Editing a nanobody against a Dickeya GIY-YIG protein

The target is a GIY-YIG domain-containing protein from Dickeya, and the sequence used may be just one domain of it. The site is a patch of helix, strand and loop that mixes hydrophobic and charged side chains.

Target sequence: MCKKAKFQPWINLTKRQDIAEKHLQGVYMIAMGDTAPADCHITNKSIIYIGETTNQTLGKRIRQFAVSAFNEKPGHSGGNTFRKNNKEEFGNVPETMLWVSVCPIPIDGICASAYIRYLERRQILKFVRAHDKLPRCNRK

Starting nanobody sequence: QVQLQESGGGLVQAGGSLRLSCAASGNIFKYFLMGWYRQAPGKEREFVAAIFSGSTTNYADSVKGRFTISRDNAKNTVYLQMNSLKPEDTAVYYCASPVIDYWGQGTQVTVSS

Backbone model:
């Protein structure tokens, strides 16, 4: 578990049930486009959200994003931000325009939670260093 | 640094047409959502039209059937063809890539009755 974070290939958000290892905790990223992004690098400009989950699964957390983004439930701050931007800026795009990539972390306990939070902050920092701004739907 | 430059605004009579252009100083159009937005005096900025990297287009209901967004990736330019213009289309029109928070300076469109 000391290797660099490796993000899986992009899956359309509507097919999130097909995410490998969605039962694990970890880090994930959401991108927007009518085709999947060309690469899974954290510096891809198509990325609109970088998130993590500890104490619940990647599958559950990503569902919370989708429900907040498209079904007006307020359970996910990134999803809430996306919903606002979608209405105001993106033209009310459907869920098929979003893509998800996960980095599952198959370890448990307090050390895993600390590591996952560190990893997410590191990924956000890499994005910010590359672009001088947060992903469009991250507030911090 | 990418810059967006709008052009093609002006004064036109109701029922007339204008074509707005948005040129980028970089090769970004084929990778990102590009859109047109407008702001009339005393109103909030509103979405007009968007074109995505795979060429999917979306329009505000108020402009459907009258406005057409398109792009020329070789020229790094996005267009907004505005037909059947109405006085309520009067606004400053902005070209933007909102995902990466790049906005143009705006071009005035005035539709006289």
């Amino acid at each position: 578990m000391c290797k660099k974070a490796k993000f899986q290939p992009w899956i359309n958000l509507t097919k999130r049930q097909d995410i490998a290892e969605k039962h694990l905790q970890g880090v994930y990223m959401i991108a927007m486009g009518d085709t999947a992004p060309a690469d899974c690098h954290i510096t891809n400009k198509s990325i609109i959200y970088i998130g993590e989950t500890t104490n619940q699964t990647l599958g559950k957390r990503i569902r919370q994003f989708a429900v907040s983004a498209f079904n007006e439930k307020p359970g996910h701050s990134g999803g809430n931000t996306f919903r606002k931007n979608n209405k105001e800026e993106f033209g009310n795009v459907p869920e098929t325009m979003l893509w998800v990539s996960v980095c599952p972390i198959p370890i448990d306990g307090i050390c895993a939670s600390a590591y996952i939070r560190y990893l997410e902050r590191r990924q956000i920092l890499k994005f910010v260093r590359a672009h001088d701004k947060l992903p469009r739907c991250n507030r911090k | 640094q990418v810059q967006l430059q709008e052009s093609g605004g002006g004064l036109v009579q109701a029922g007339g047409s204008l074509r707005l252009s948005c040129a980028a100083s970089g090769n970004i159009f084929k990778y990102f959502l590009m859109g047109w937005y407008r702001q009339a005096p005393g109103k909030e900025r509103e979405f007009v039209a968007a074109i995505f990297s795979g060429s999917t287009t979306n329009y505000a209901d108020s402009v459907k059937g009258r406005f057409t967004i398109s792009r020329d990736n070789a020229k790094n330019t996005v267009y907004l063809q505005m037909n059947s213009l109405k006085p309520e289309d009067t606004a400053v029109y902005y070209c933007a890539s909102p995902v990466i928070d790049y906005w143009g300076q705006g071009t005035q469109v005035t539709v006289s009755s």

Numbering runs sequentially along each chain rather than by an antibody scheme. All structures and binding changes here are computed predictions, not experimental observations. Each round edits the parent, meaning the best nanobody so far, and is judged against it.

1. What do S53D and G54P do in CDR2, where Ser53 and the Gly54 backbone both hydrogen-bond to target Asp34? The variant is predicted to bind far worse, and no reliable pose emerges. The new aspartate may repel target Asp34, and proline lacks a backbone NH to donate, but the pairing leaves either cause unproven.

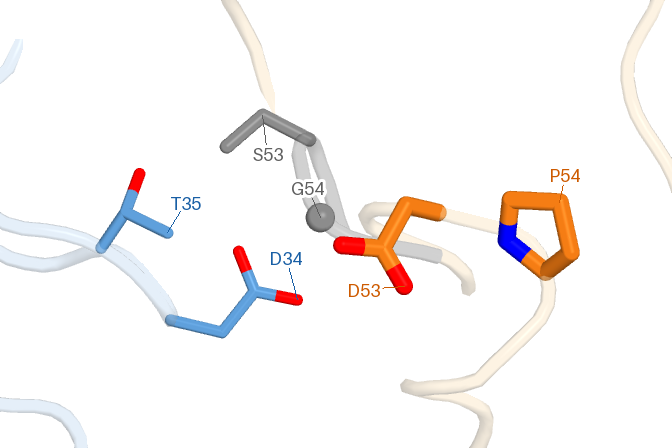
S53D and G54P laid onto the parent's pose near target Asp34 and Thr35, with old side chains gray, new ones orange and target residues blue. In every panel, a dashed line is a polar contact in that particular model; the text follows the consensus of the predictions, so the two can differ.

2. Gly54 bonds to target Asp34 through its backbone, so how does G54S fare alone? This edit is predicted to be damaging, and the model cannot place the nanobody with confidence. Serine keeps the backbone NH, so the cause is unclear.

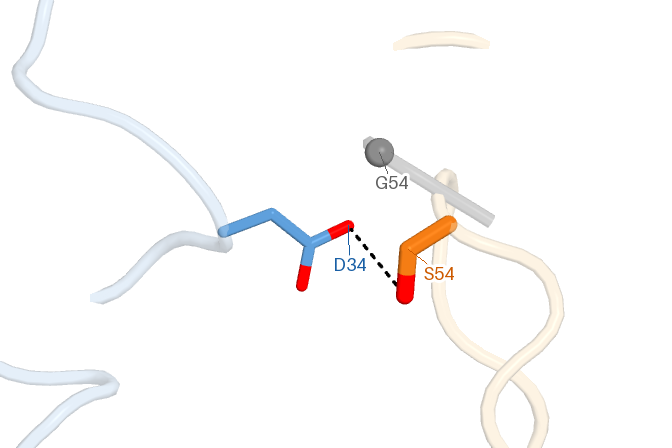
G54S beside target Asp34.

3. What if G54I puts a branched, hydrophobic residue at that same contact with target Asp34? It is predicted to be tolerated, with no real gain. Ile54 keeps the backbone bond and rests against target Asp34 and Thr35. There appears to be room for a side chain, so bulk does not explain the serine result. The parent keeps glycine.

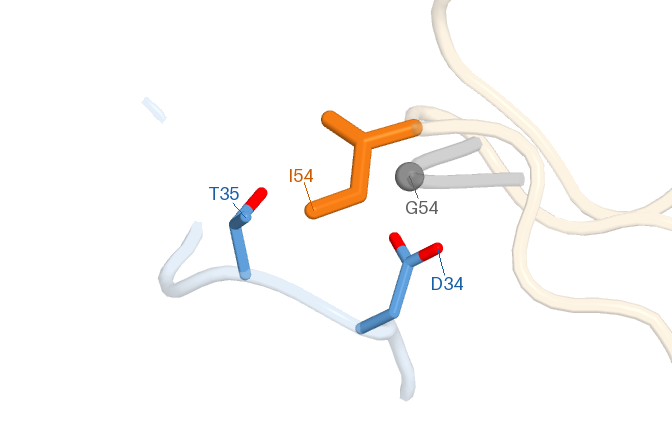
G54I with target Asp34 and Thr35.

4. How does G54S, at the backbone bond to target Asp34, combine with V99R in CDR3, where valine lies against target Phe90? Binding is predicted to be far worse, with no dependable pose. The drop exceeds that for G54S alone, suggesting that a long, charged arginine suits this hydrophobic spot poorly.

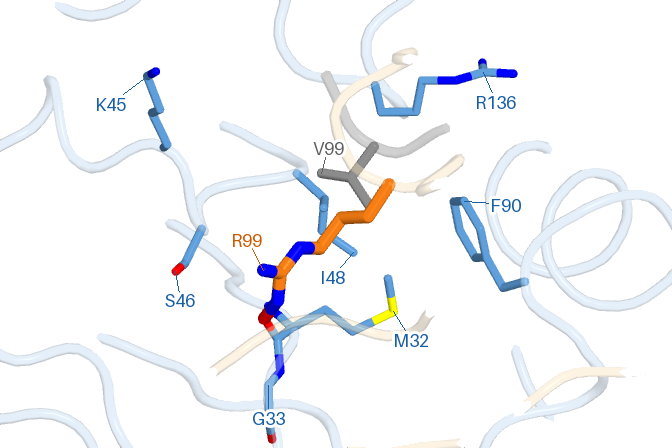
V99R among target Met32, Lys45, Ile48, Phe90 and Arg136.

5. Does K30D matter, given that Lys30 in CDR1 makes no lasting contact with the target? The edit is predicted to be advantageous and enters the parent. Asp30 has no steady partner either, and the nanobody's Ser53 loses its hydrogen bond to target Asp34. Contacts do not explain the gain, though reversing the charge may suit the target's basic residues at a distance.

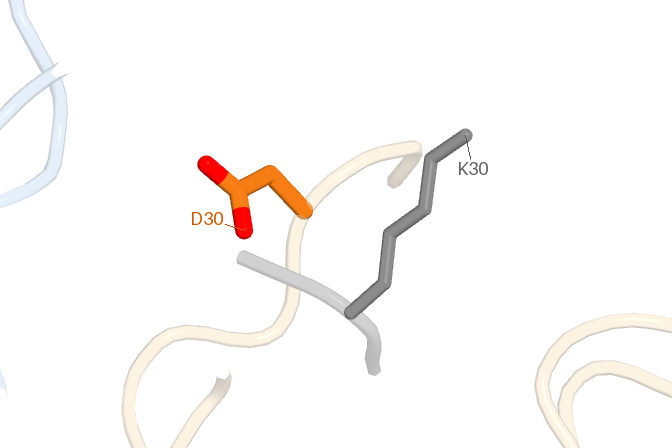
K30D, with no target residue close enough to be drawn.

6. In CDR1, Phe32 touches target Lys45 and Ser46, while Leu33 touches target Phe90; what follows from F32Y with L33Y? The pair is predicted to bind worse. Tyr32 keeps only the Ser46 contact, while Tyr33 meets target Met32 and Phe90 and hydrogen-bonds to the target's Glu89 backbone. Elsewhere, Val99 reaches target Ile48 and Asp101 forms a salt bridge with target Lys133. These additions may come at a cost in fit that the contacts do not reveal.

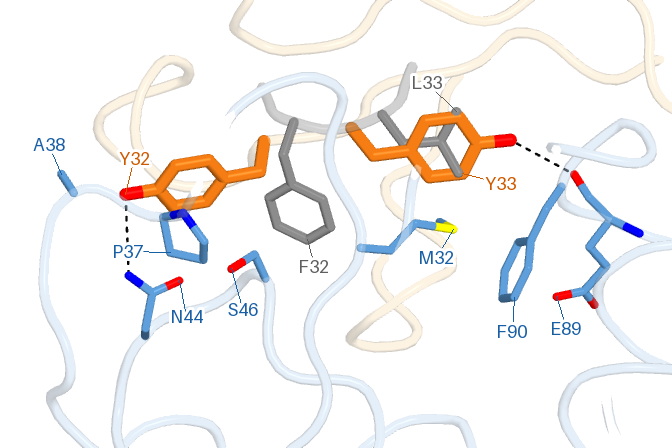
F32Y and L33Y near target Met32, Ser46, Glu89 and Phe90.

7. What happens with T56N and Y102L, when Thr56 grips target Asp34 through backbone and side-chain hydrogen bonds and Tyr102 only grazes target Lys133? Together they are predicted to be damaging. Asn56 scarcely reaches Asp34, and Leu102 has no stable partner. Some new contacts form, but Phe47 leaves target Phe90 and Phe52 leaves target Met32. Losing threonine's bonds is the likeliest cause, although neither edit is isolated.

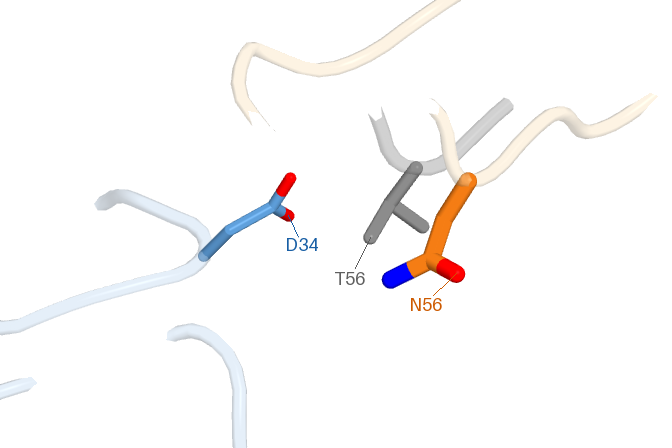
T56N beside target Asp34.

8. In CDR3, Ile100 brushes target Lys133, and Asp101 brushes both that residue and target Arg136; what comes of I100L with D101S? This variant is predicted to bind better and becomes the parent. Leu100 settles against target Lys45 and Phe127, and Ser101 against target Lys133. Leucine's different branching may help it reach the aromatic ring and the lysine's hydrocarbon stem, but the credit belongs to the pair.

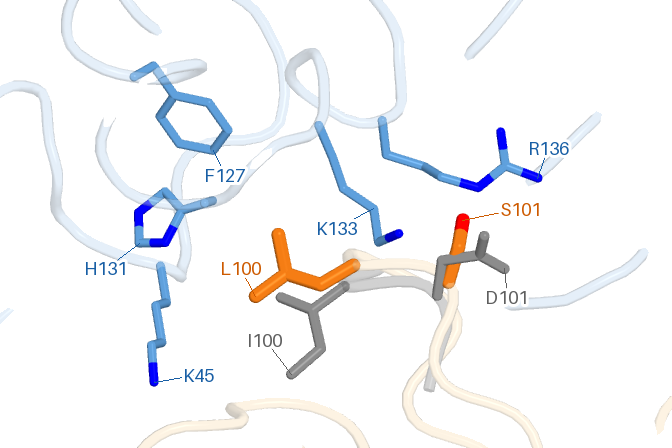
I100L and D101S with target Lys45, Phe127, His131, Lys133 and Arg136.

9. How does the nanobody respond to L33R and T56I, replacing the leucine on target Phe90 and the threonine bonded to target Asp34? It is predicted to bind far worse, and its placement becomes uncertain. Arginine brings charge to a hydrophobic contact, while isoleucine lacks threonine's hydrogen-bonding hydroxyl. Either or both could be responsible.

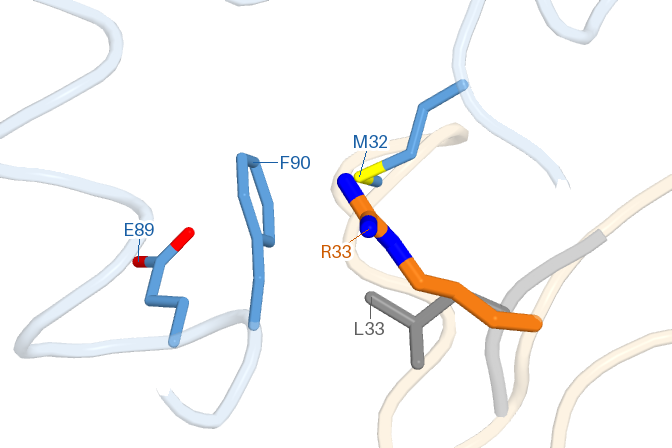
L33R laid onto the parent's pose, near target Met32, Glu89 and Phe90.

10. What if L33R, at the contact with target Phe90, is paired instead with G54S, at the backbone bond to target Asp34? The combination is predicted to be severely damaging and yields no trustworthy pose. G54S alone costs less in an earlier parent, so arginine probably adds a penalty beside the aromatic ring.

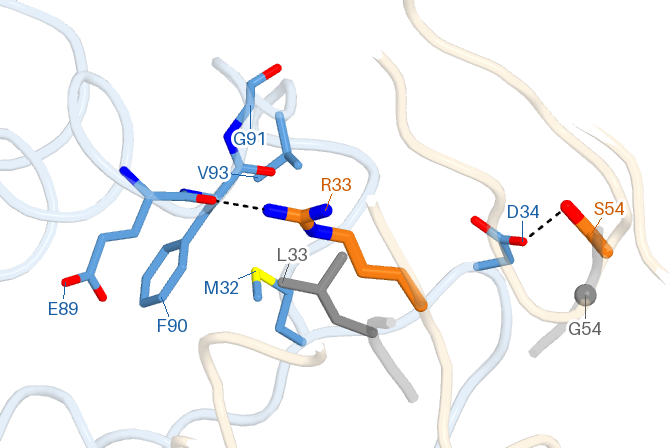
L33R and G54S with target Met32, Asp34, Glu89 and Phe90.

11. With Phe32 now resting on target Ser46 and Val99 on target Ile48, what is the effect of F32Y plus V99G? They are predicted to be tolerated, leaving binding about level, and the parent stays. Tyr32 spreads across target Met32, Ser46 and Ile48, Gly99 only skims target Arg136, and Tyr102 loses contact with target Lys133. Tyrosine may make up for the packing that valine gives up.

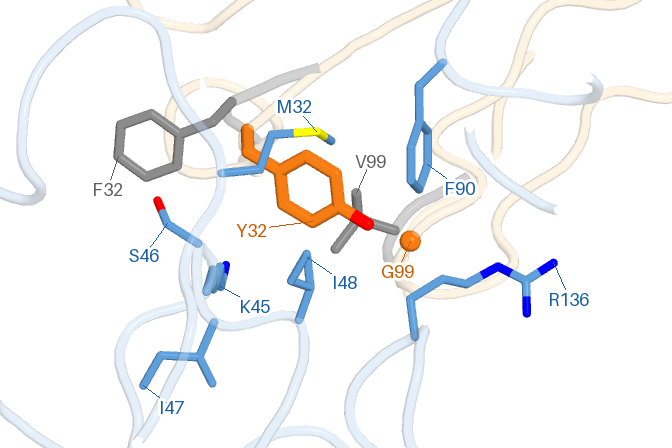
F32Y and V99G near target Met32, Ser46, Ile48, Phe90 and Arg136.

12. What about F32P and S53N, where Phe32 lies on target Ser46 and Ser53 has only a faint contact with target Asp34? The pair is predicted to be advantageous, and both edits carry forward. Pro32 and Asn53 keep essentially the same contacts, which leaves the gain unexplained. Proline might stiffen CDR1 in a useful shape, but it is not tested alone.

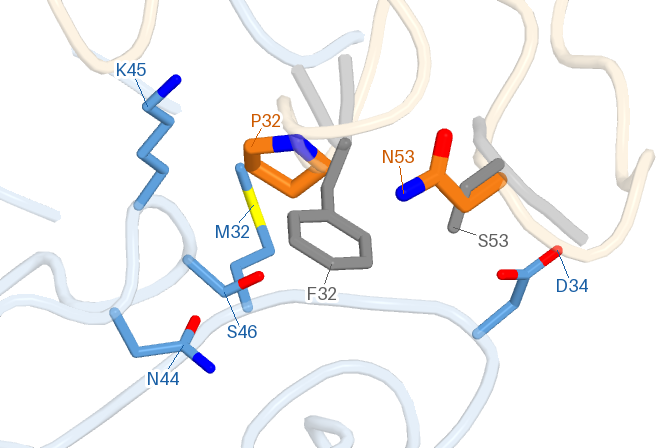
F32P and S53N with target Asp34, Lys45 and Ser46.

13. Asp30 now forms a salt bridge with target Lys45, and Tyr102 leans on target Lys133; how do D30N and Y102W fare? The variant is predicted to bind worse. Asn30 hardly meets Lys45, Trp102 finds no steady partner, and Phe52 loses contact with target Asp34. Weakening both lysine contacts plausibly contributes, though the two effects cannot be separated.

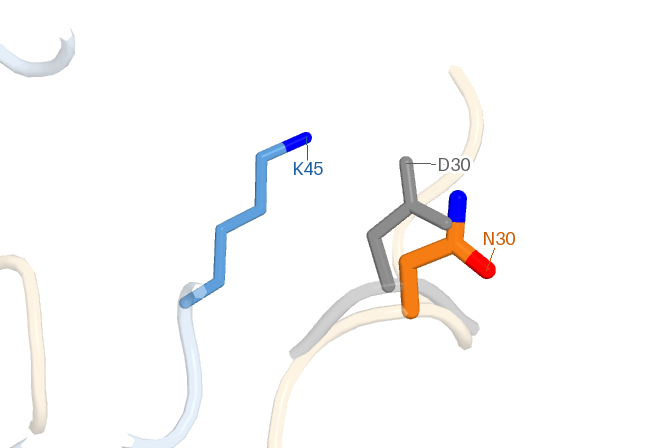
D30N beside target Lys45.

14. What results when D30Y replaces the aspartate paired with target Lys45, and G54H the glycine bonded to target Asp34? Binding is predicted to stay about the same, so the parent is retained. Tyr30 only grazes Lys45, and Asn58 loses its hydrogen bond to the target's Gly91 backbone. His54 keeps the backbone bond to Asp34 while touching and hydrogen-bonding to target Thr35, which may offset those losses.

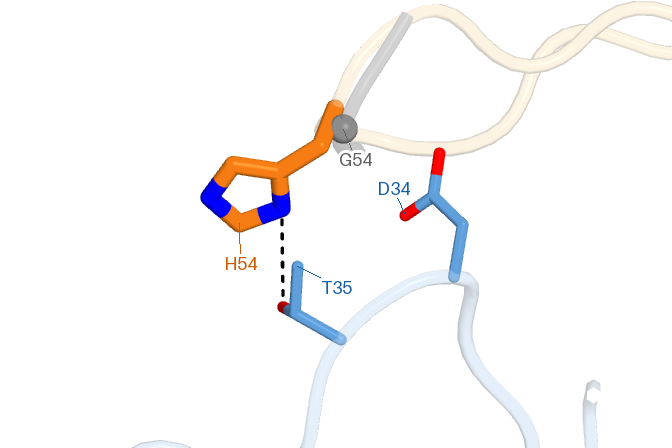
G54H with target Asp34 and Thr35.

15. Gly54 and Ser55 both bond to target Asp34 through their backbones, so what do G54E and S55E bring? They are predicted to be damaging. Both backbone bonds survive and Glu54 lies against target Asp34 and Thr35, but Asn58 loses its bond to target Gly91. Two new negative charges beside an aspartate probably repel it.

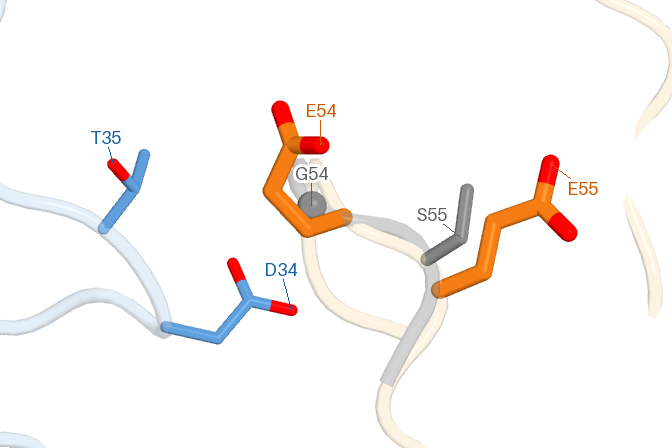
G54E and S55E near target Asp34 and Thr35.

16. Does N53T change anything, with Asn53 at the fringe of target Asp34? The edit is predicted to be tolerated without improving binding, and the parent keeps asparagine. Thr53 makes just as light a contact, suggesting that either small, neutral polar residue serves.

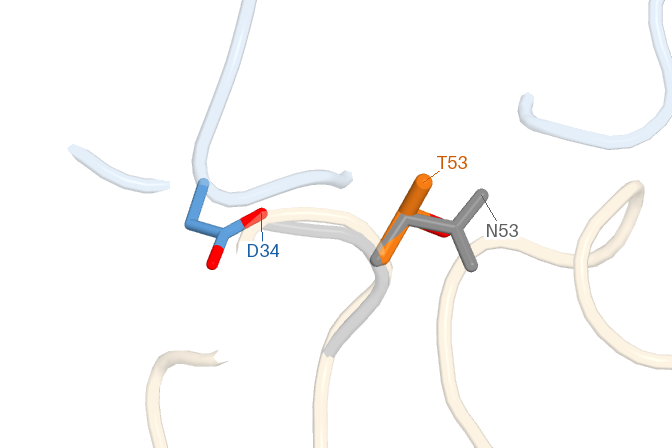
N53T beside target Asp34.

The best design overall comes from round 12. It carries K30D, F32P, S53N, I100L and D101S, has a confidently modelled interface, and is predicted to bind far better than the starting nanobody.

Final nanobody sequence: QVQLQESGGGLVQAGGSLRLSCAASGNIFDYPLMGWYRQAPGKEREFVAAIFNGSTTNYADSVKGRFTISRDNAKNTVYLQMNSLKPEDTAVYYCASPVLSYWGQGTQVTVSS

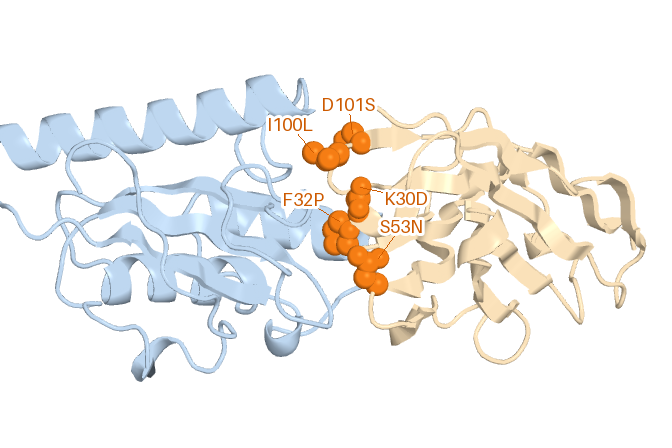
The whole final complex, with the target pale blue, the nanobody pale orange and side chains that differ from the start as orange spheres.

At target Asp34, the predictions favor hydrogen bonds from the backbone of nanobody residues 54 to 56, plus threonine's hydroxyl at 56 and a neutral polar residue at 53. Position 54 accepts glycine, isoleucine and, in combination, histidine, but fares poorly with serine. Variants that add acidic residues to this loop or replace Thr56 are all predicted to bind worse.

The target's hydrophobic surface favors nonpolar partners: Phe52 on target Met32, Val93 and Met97, Phe47 and Pro98 on target Phe90, Val99 on target Ile48 and Phe90, and Leu100 on target Phe127 and His131. Arginine at nanobody position 33 or 99 appears best avoided, although it is only tried alongside other edits. Hydrogen bonds from Tyr37 and Asn58 to the backbone of target Glu89 and Gly91, and from the Pro98 backbone to target Arg136, complete this region, though none of these residues is edited.

Around target Lys45 and Ser46, the predictions favor aspartate over lysine at nanobody position 30 and, as part of a paired edit, proline at 32. Near target Lys133, they lean toward keeping the nanobody's Tyr102. Extra contacts alone do not guarantee a predicted gain, so charge and fit deserve at least as much attention.